Mutations of a nanobody modelled against acylphosphatase

An arginine on a helix was the most distinctive residue of this site on acylphosphatase from Natronosporangium hydrolyticum, a long, charged side chain among short threonines and a valine. The site also took in a strand of mixed hydrophobic and polar residues and parts of the nearby loops.

The target sequence was: MGWSQVDIDRVGDLTAHLAVSGHVQGVGFRRWFARAAGALGVTGWVRNEDSGDVTALLSGDPLRVTLLVRMATAGPSKADVMQVVARPTESSPTSSFEVLDG

The binder, a nanobody, started as: DVQLVESGGGLVQPGGSLRLSCAASGRTFGIYTMGWFRQAPGKEREFVVAIKSDGSTKDAVSLEGRFTISRDNAKNTVYLQINSLRPEDTAVYYCASALSLFVRGEPPIDVYDYWGQGTLVTVSS

Backbone model:
């Protein structure tokens, strides 16, 4: 049995915090984003912030999390996204993807 | 985790050129945005140039295109080519990485999570 801890680390999930700025509230962003996360098998949550930002916690396959982040740069048709920042985090993900009411 | 180590700094004369390197560790190097910052004595750390995972770049307009970033994903390495060096370019140069970044302006410094220790560039006056 010759496997090593390095091989295990290569396939681990990525958990990241996402912040989206711009005209991104009141445009269907959270519902649209949750559908995209579900389609990609990404778990976590999305919420509106008092600042006007939309934030999210994303957990799953690193390539799928990264693809979801790229989708957020466009947003739904009524959104005007000015900034998207993703940061790795140690936060525990949920078992599904949830829309939070802020 | 991403660990970053800069090298290539040193003493150079005005008008010269210098190439800095940033060796990165980590299996997901290719998904990170990589950037160079600098901090001159007595000044705030400032943005120089960044390269996204898709190869697109953004540089600080005030630097007049004298700073060019490139990346070699096979070697997990980012380079900074500095041309037409001036005494005001004297600074510690830092390599930094951010997992993912989209901005219409200059990236804010606080979005970069991993930083190298820096490499000193001194341009004689």
């Amino acid at each position: 049995m010759g496997w090593s801890q390095v091989d295990i680390d290569r396939v681990g999930d990525l958990t990241a915090h996402l912040a989206v700025s711009g005209h991104v509230q009141g445009v269907g962003f959270r519902r649209w984003f949750a559908r995209a996360a579900g389609a990609l098998g990404v778990t976590g949550w999305v919420r509106n912030e008092d600042s006007g930002d939309v934030t999210a916690l994303l957990s799953g396959d690193p390539l799928r999390v990264t693809l979801l982040v790229r989708m957020a740069t466009a947003g739904p048709s009524k959104a005007d996204v000015m900034q998207v920042v993703a940061r790795p985090t140690e936060s525990s993900p949920t078992s599904s993807f949830e829309v939070l009411d802020g | 985790d991403v660990q970053l180590v800069e090298s290539g700094g040193g003493l150079v004369q005005p008008g010269g050129s210098l190439r800095l390197s940033c060796a990165a560790s980590g299996r997901t190097f290719g998904i990170y945005t990589m950037g160079w910052f600098r901090q001159a004595p007595g000044k705030e750390r400032e943005f120089v140039v960044a390269i996204k995972s898709d190869g697109s770049t953004k540089d600080a307009v005030s630097l007049e295109g004298r700073f060019t970033i490139s990346r070699d994903n096979a070697k997990n390495t980012v380079y900074l080519q500095i041309n037409s060096l001036r005494p005001e370019d004297t600074a510690v140069y830092y390599c930094a990485s951010a997992l993912s970044l989209f901005v219409r302006g200059e990236p804010p410094i606080d979005v970069y999570d991993y930083w190298g220790q820096g490499t000193l560039v001194t341009v004689s006056s």

All structures and effects on binding described here were computed with a model, and none was measured. In each round a script mutated the parent sequence, meaning the best design up to that point, and the variant was compared with it. The binder's three recognition loops are called CDR1, CDR2 and CDR3.

Round 1 made Phe102Asp+Asp110Tyr in the binder's CDR3, and predicted binding was reduced. An aromatic side chain became an acid at one position, and the reverse happened at the other. The model could not place either the starting design or the variant reliably on the target, so no contacts explained the loss. The parent sequence was kept.

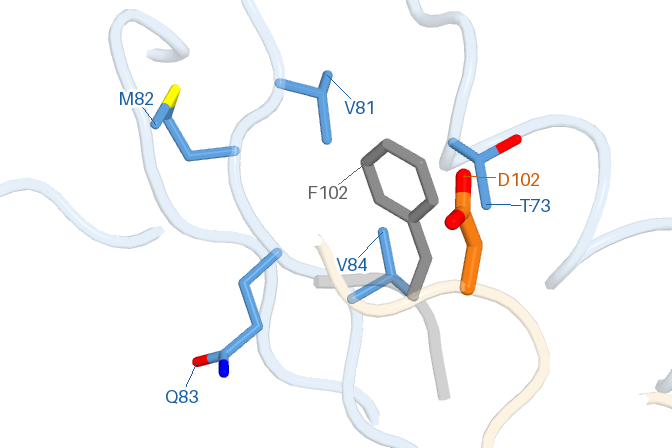
Binder mutation Phe102Asp is shown with target Thr73, Val81, Met82, Gln83 and Val84, with the old side chain gray, the new one orange and the target's residues blue. Dashes in these pictures mark polar contacts in a single prediction; the text follows the consensus of the predictions, so the two can differ.

Round 2 tried Ser100Ile in CDR3, which left predicted binding about the same. A small hydroxyl side chain gave way to a branched hydrophobic one, but the binder's position on the target remained uncertain. The mutation was not carried forward.

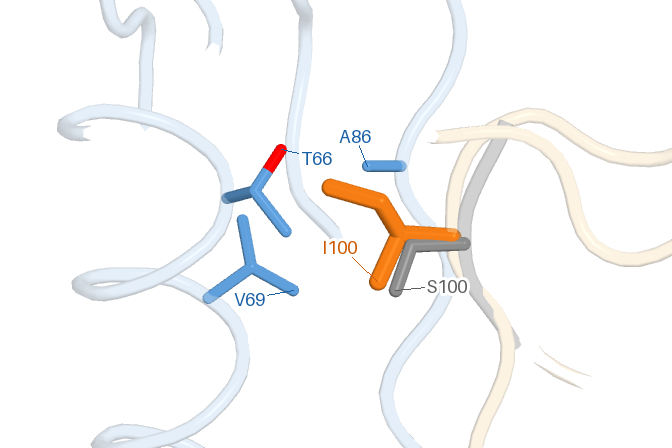
Binder mutation Ser100Ile is shown with target Thr66, Val69 and Ala86.

In round 3, Ser100Tyr+Phe102Gln made no appreciable difference to predicted binding. The pair added an aromatic ring at one CDR3 position and removed one nearby. Again there was no dependable model of the complex to interpret, and the starting design remained the parent sequence.

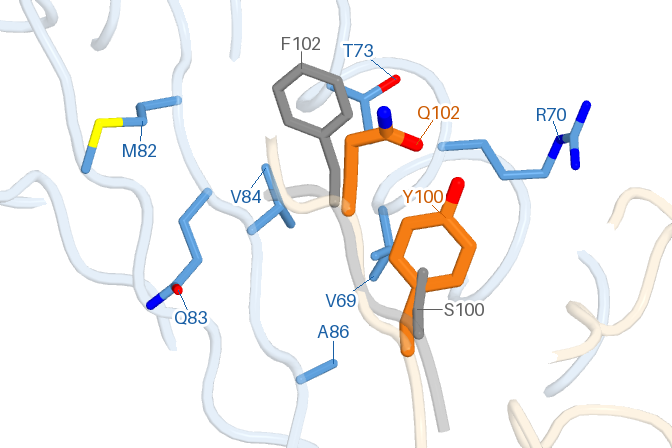
Binder mutations Ser100Tyr+Phe102Gln are shown with target Val69, Arg70, Thr73, Met82, Gln83, Val84 and Ala86.

Round 4 introduced Lys52Ser in CDR2, and predicted binding was essentially unchanged. Removing this long, positively charged side chain did not give the binder a defined placement, and the lysine stayed.

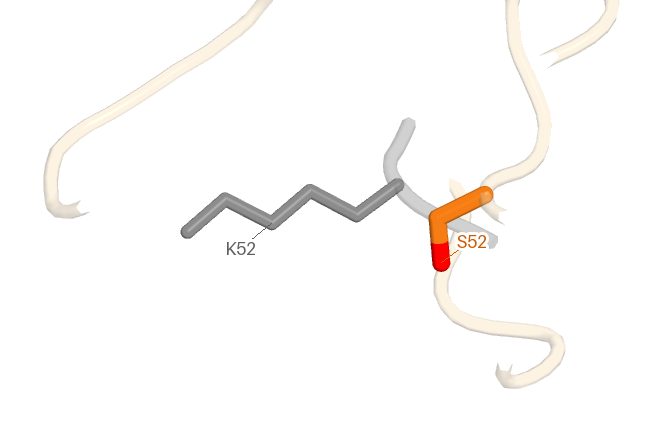
Binder mutation Lys52Ser is shown, with no target residue close enough to be drawn.

Round 5 made Ala98Ser near the start of CDR3, and predicted binding was greatly improved. The model now placed the binder with confidence, yet Ser98 itself had no consistent contact with the target, so direct contacts did not explain the gain. The added hydroxyl may have favored a loop shape that presented neighboring residues to the target. The Ala98Ser design became the parent sequence.

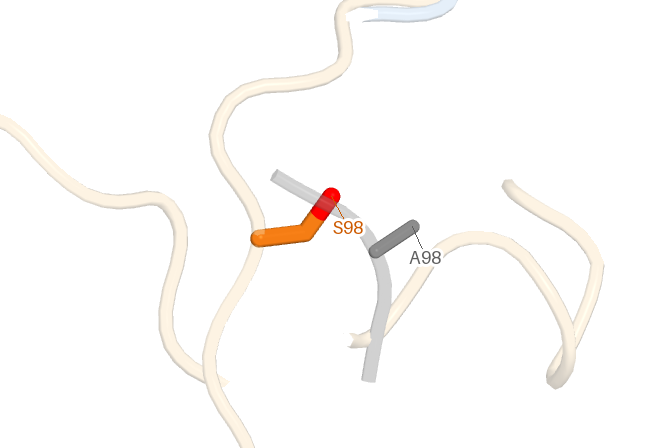
Binder mutation Ala98Ser is shown, with no target residue near enough to appear.

With Ser100Ala+Leu101Tyr in round 6, the design was predicted to bind far worse. In the parent sequence, binder Ser100 lay against target Val85 and hydrogen-bonded to the backbone of Ala86. Binder Leu101 rested on Val69, Arg70 and Thr73 of the target helix, while its backbone hydrogen-bonded to that of target Val84. The variant could no longer be placed reliably. Alanine lacked the serine's hydroxyl, and tyrosine may have been too bulky for the leucine's place, but the two effects could not be separated. Both mutations were dropped.

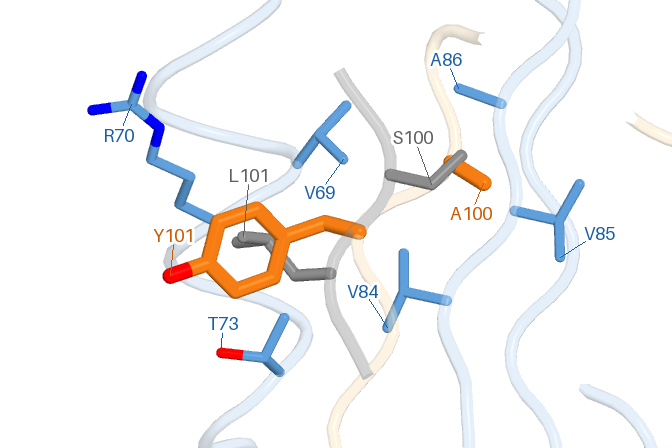
Binder mutations Ser100Ala+Leu101Tyr are shown with target Val69, Arg70, Thr73, Val84, Val85 and Ala86.

Round 7 tried Ser53Asn in CDR2, and predicted binding held about level. Binder Ser53 had made a hydrogen bond to target Arg70, and the asparagine did the same. Either small polar side chain could apparently offer the arginine an oxygen. The parent sequence kept its serine.

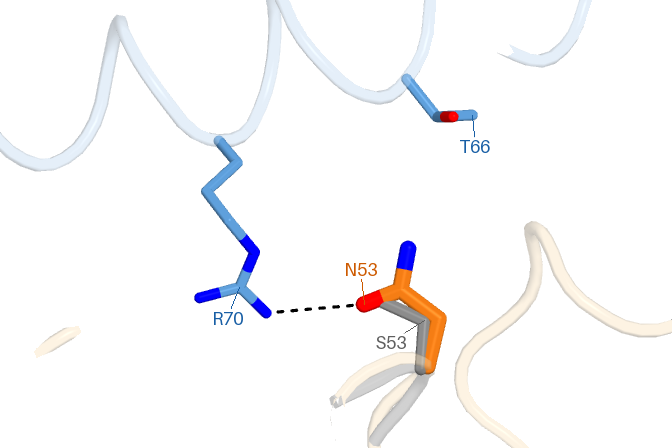
Binder mutation Ser53Asn is shown with target Thr66 and Arg70.

Arg104Lys, a CDR3 mutation made in round 8, reduced predicted binding. Both side chains were positive, and both only grazed target Met82, so the local contacts offered little explanation. Elsewhere, binder Ile31 lost its contact with target Pro62, which may have reflected a small shift of the binder. The arginine was retained.

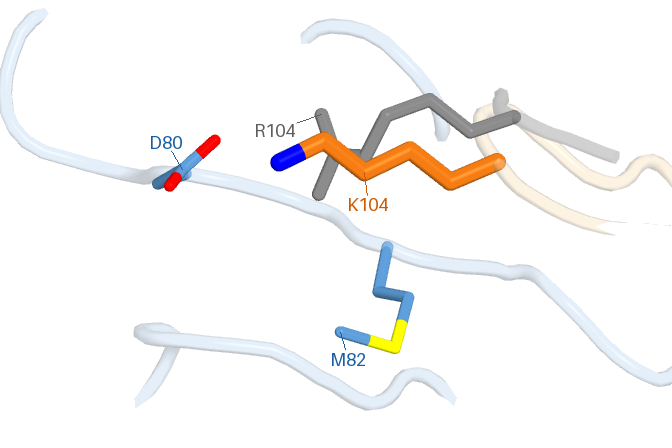
Binder mutation Arg104Lys is shown with target Asp80 and Met82.

Round 9 introduced Lys52Asp in CDR2, and the variant was predicted to bind far better. The lysine had made no lasting contact with the target, whereas the aspartate formed a salt bridge with target Arg70. Binder Asp54 also gained packing and a salt bridge with that arginine, and binder Leu99 came against target Arg87. In exchange, binder Leu101 lost its contact with target Thr73 and its backbone hydrogen bond with Val84, and binder Phe102 left target Gln83.

The likely reason for the gain was that the charge reversal gave target Arg70 an acidic patch to pair with. Simply removing the lysine had not helped in round 4, although that was in a design with no settled placement. Lys52Asp joined Ala98Ser in the parent sequence.

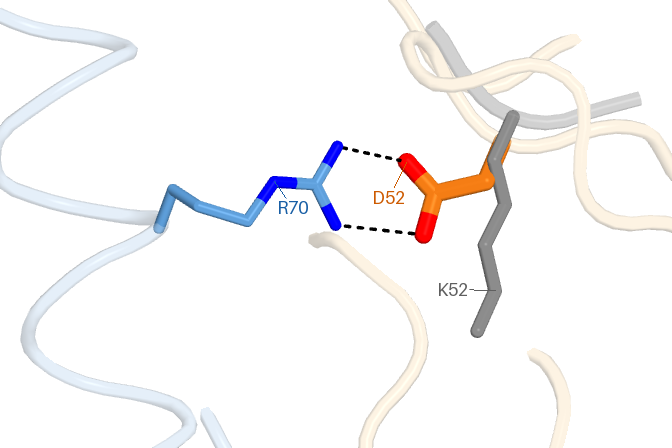
Binder mutation Lys52Asp is shown with target Arg70.

Round 10 applied Arg104Lys to the new parent sequence, and predicted binding was sharply reduced. Binder Arg104 by now formed a salt bridge with target Asp80 and lay against Met82. The lysine kept the salt bridge but had a hydrogen bond between its backbone and that of Met82 in place of the packing, and the backbone of binder Asp110 gained a hydrogen bond to target Arg87. Since lysine fared worse in both backgrounds, charge alone seemed insufficient here, and arginine's reach and flat guanidinium group probably mattered. The mutation was discarded.

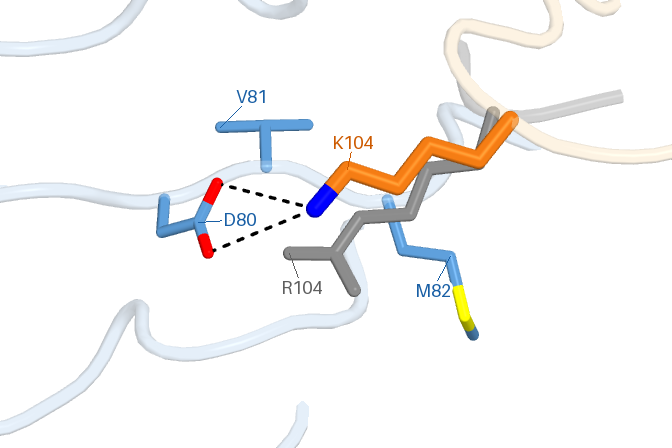
Binder mutation Arg104Lys is shown with target Asp80, Val81 and Met82.

In round 11, Ser100Asp gave a design predicted to bind much worse. The binder's serine had hydrogen-bonded to the backbone of target Ala86, and with aspartate the model no longer settled on a complex. A hydroxyl can donate a hydrogen bond, which a carboxylate cannot, and a charge pressed against the target strand would probably have been costly to strip of water. The neutral results at this position in rounds 2 and 3 came from designs with no defined interface to lose. Ser100 stayed.

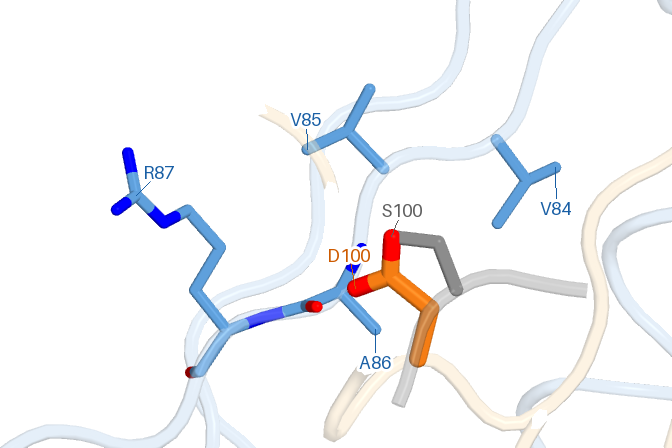
Binder mutation Ser100Asp, with the variant laid onto the earlier design's pose, is shown with target Val84, Val85, Ala86 and Arg87.

Round 12 made Asp52Leu, which greatly reduced predicted binding. The salt bridge from binder position 52 to target Arg70 disappeared, and the leucine found no stable partner. Binder Asp54 also lost its packing and salt bridge with Arg70, and binder Ile31 parted from target Pro62. Meanwhile the contacts that binder Leu101 and Phe102 had given up in round 9 returned. This near reversal suggested that the arrangement around Arg70 depended on an acid at position 52, beyond the mere absence of lysine. The aspartate was kept.

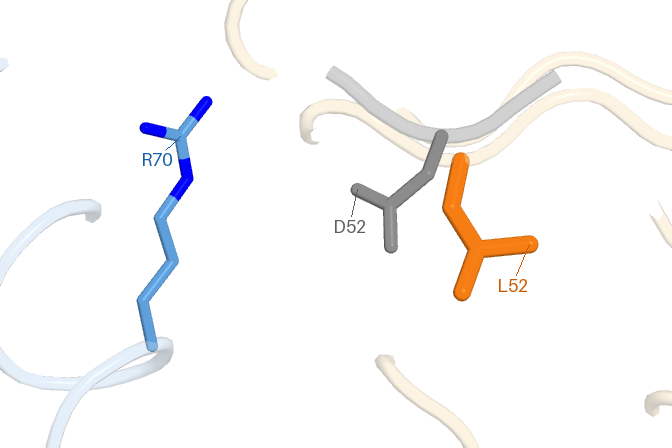
Binder mutation Asp52Leu is shown with target Arg70.

After Asp110Ala in round 13, the binder was predicted to bind worse. This CDR3 position only brushed target Arg87, whether it held aspartate or alanine, so the contacts did not account for the loss. A longer-range attraction to the arginine or an effect on loop shape was possible. The parent sequence stood.

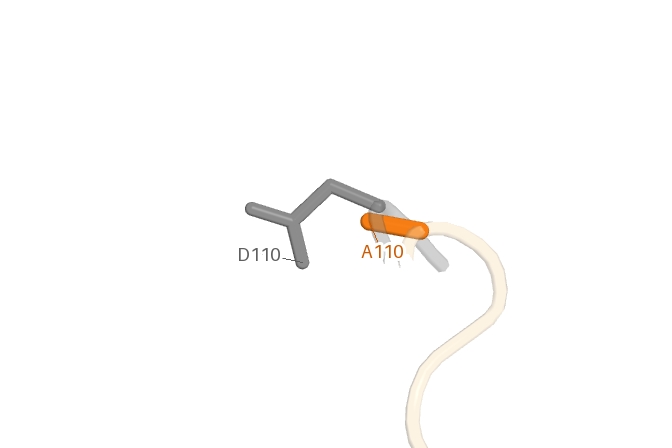
Binder mutation Asp110Ala is shown, with no target residue close enough to be drawn.

Round 14 tried Asp113Tyr near the end of CDR3, and predicted binding fell steeply. The aspartate had formed a salt bridge with target Arg87 and rested against Pro88. The tyrosine touched both but could not pair with the charge. Elsewhere, binder Arg27 exchanged its hydrogen bond to the backbone of target Asp13 for contact with Val11, and binder Leu101 regained target Thr73 and the backbone bond with Val84. Binder Ile31 and Leu99 lost their contacts with target Pro62 and Arg87, respectively. The new packing apparently could not make up for the salt bridge, and the mutation was set aside.

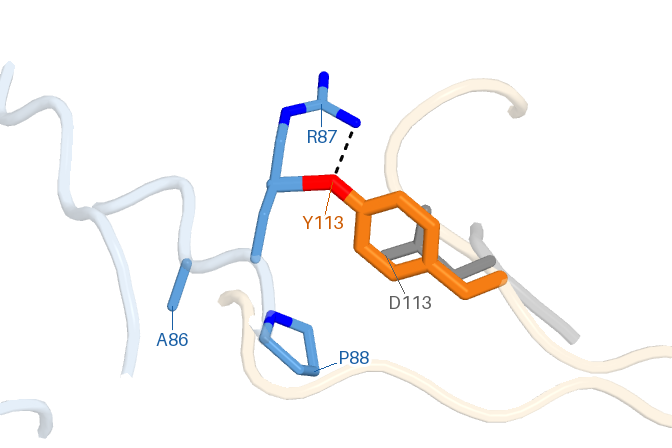
Binder mutation Asp113Tyr is shown with target Ala86, Arg87 and Pro88.

Round 15 combined Ser53Asn+Val111Ala, and predicted binding was improved. Both binder positions kept their roles, with Asn53 hydrogen-bonding to target Arg70 and Ala111, in CDR3, lying against target Val85. Binder Pro108 gained contact with Val85 and the backbone of binder Asp110 hydrogen-bonded to target Arg87, while binder Ile31 lost target Pro62. The smaller alanine may have let CDR3 settle closer to the strand. However, Val111Ala was never tried alone, and the neutral result for Ser53Asn predated Lys52Asp, so neither could take sole credit. Both were carried into the parent sequence.

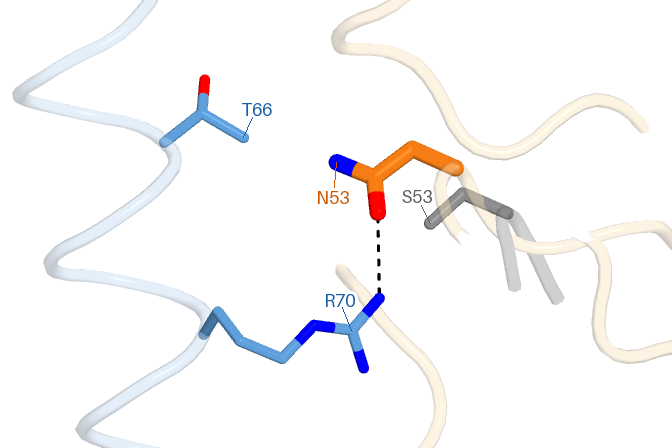
Binder mutation Ser53Asn is shown with target Thr66 and Arg70.

Round 16 applied Asp113Tyr to this parent sequence, and predicted binding was reduced. The tyrosine stayed against target Pro88, but the salt bridge to target Arg87 was gone, and binder Asp54 no longer packed against target Arg70. The loss was smaller than in round 14, though it again pointed to the value of an acid at this position. Asp113 was retained.

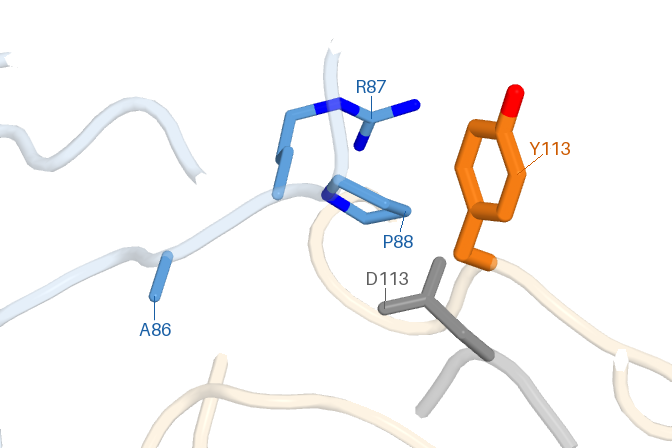
Binder mutation Asp113Tyr is shown beside target Ala86, Arg87 and Pro88.

The best design overall was that of round 15, carrying Lys52Asp+Ser53Asn+Ala98Ser+Val111Ala. It was predicted to bind far better than the starting nanobody, and its interface was modelled with confidence.

Its sequence was: DVQLVESGGGLVQPGGSLRLSCAASGRTFGIYTMGWFRQAPGKEREFVVAIDNDGSTKDAVSLEGRFTISRDNAKNTVYLQINSLRPEDTAVYYCASSLSLFVRGEPPIDAYDYWGQGTLVTVSS

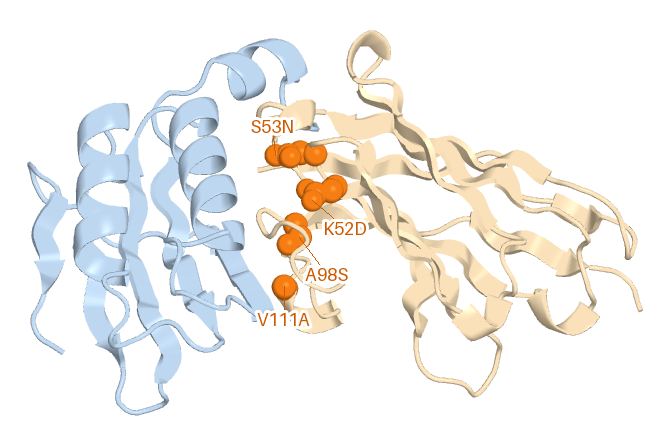
The whole final complex is shown with the target pale blue, the binder pale orange and the side chains that differ from the start as orange spheres.

Taken together, the predictions favored a binder that met the target's charges with opposite ones. Target Arg70 was best served by acids at binder positions 52 and 54, with a small hydrogen-bonding side chain at 53. Target Arg87 called for aspartate at binder position 113, and target Asp80 and Met82 for arginine at binder position 104.

Between these charges, the favored design laid CDR3 along the target strand, with the hydroxyl of binder Ser100 bonded to the backbone of target Ala86. Binder Leu99 covered target Leu14 and Ala86 through Pro88, binder Leu101 met target Val69 and Arg70, and binder Val103 spanned target Thr73 and Val81 through Val84. The binder's compact Pro108 and Ala111 sat on target Val85, while its Arg27, Ile31 and Tyr114 touched target Leu14, Thr66 and Pro88, respectively. None of these packing residues was mutated alone, so their individual worth remained uncertain. The predictions also preferred serine at binder position 98 and aspartate at 110, for reasons the contacts did not settle.

The changes to avoid in the binder, by these predictions, were lysine or leucine at 52, aspartate at 100, the pair Ser100Ala+Leu101Tyr, lysine at 104, alanine at 110 and tyrosine at 113.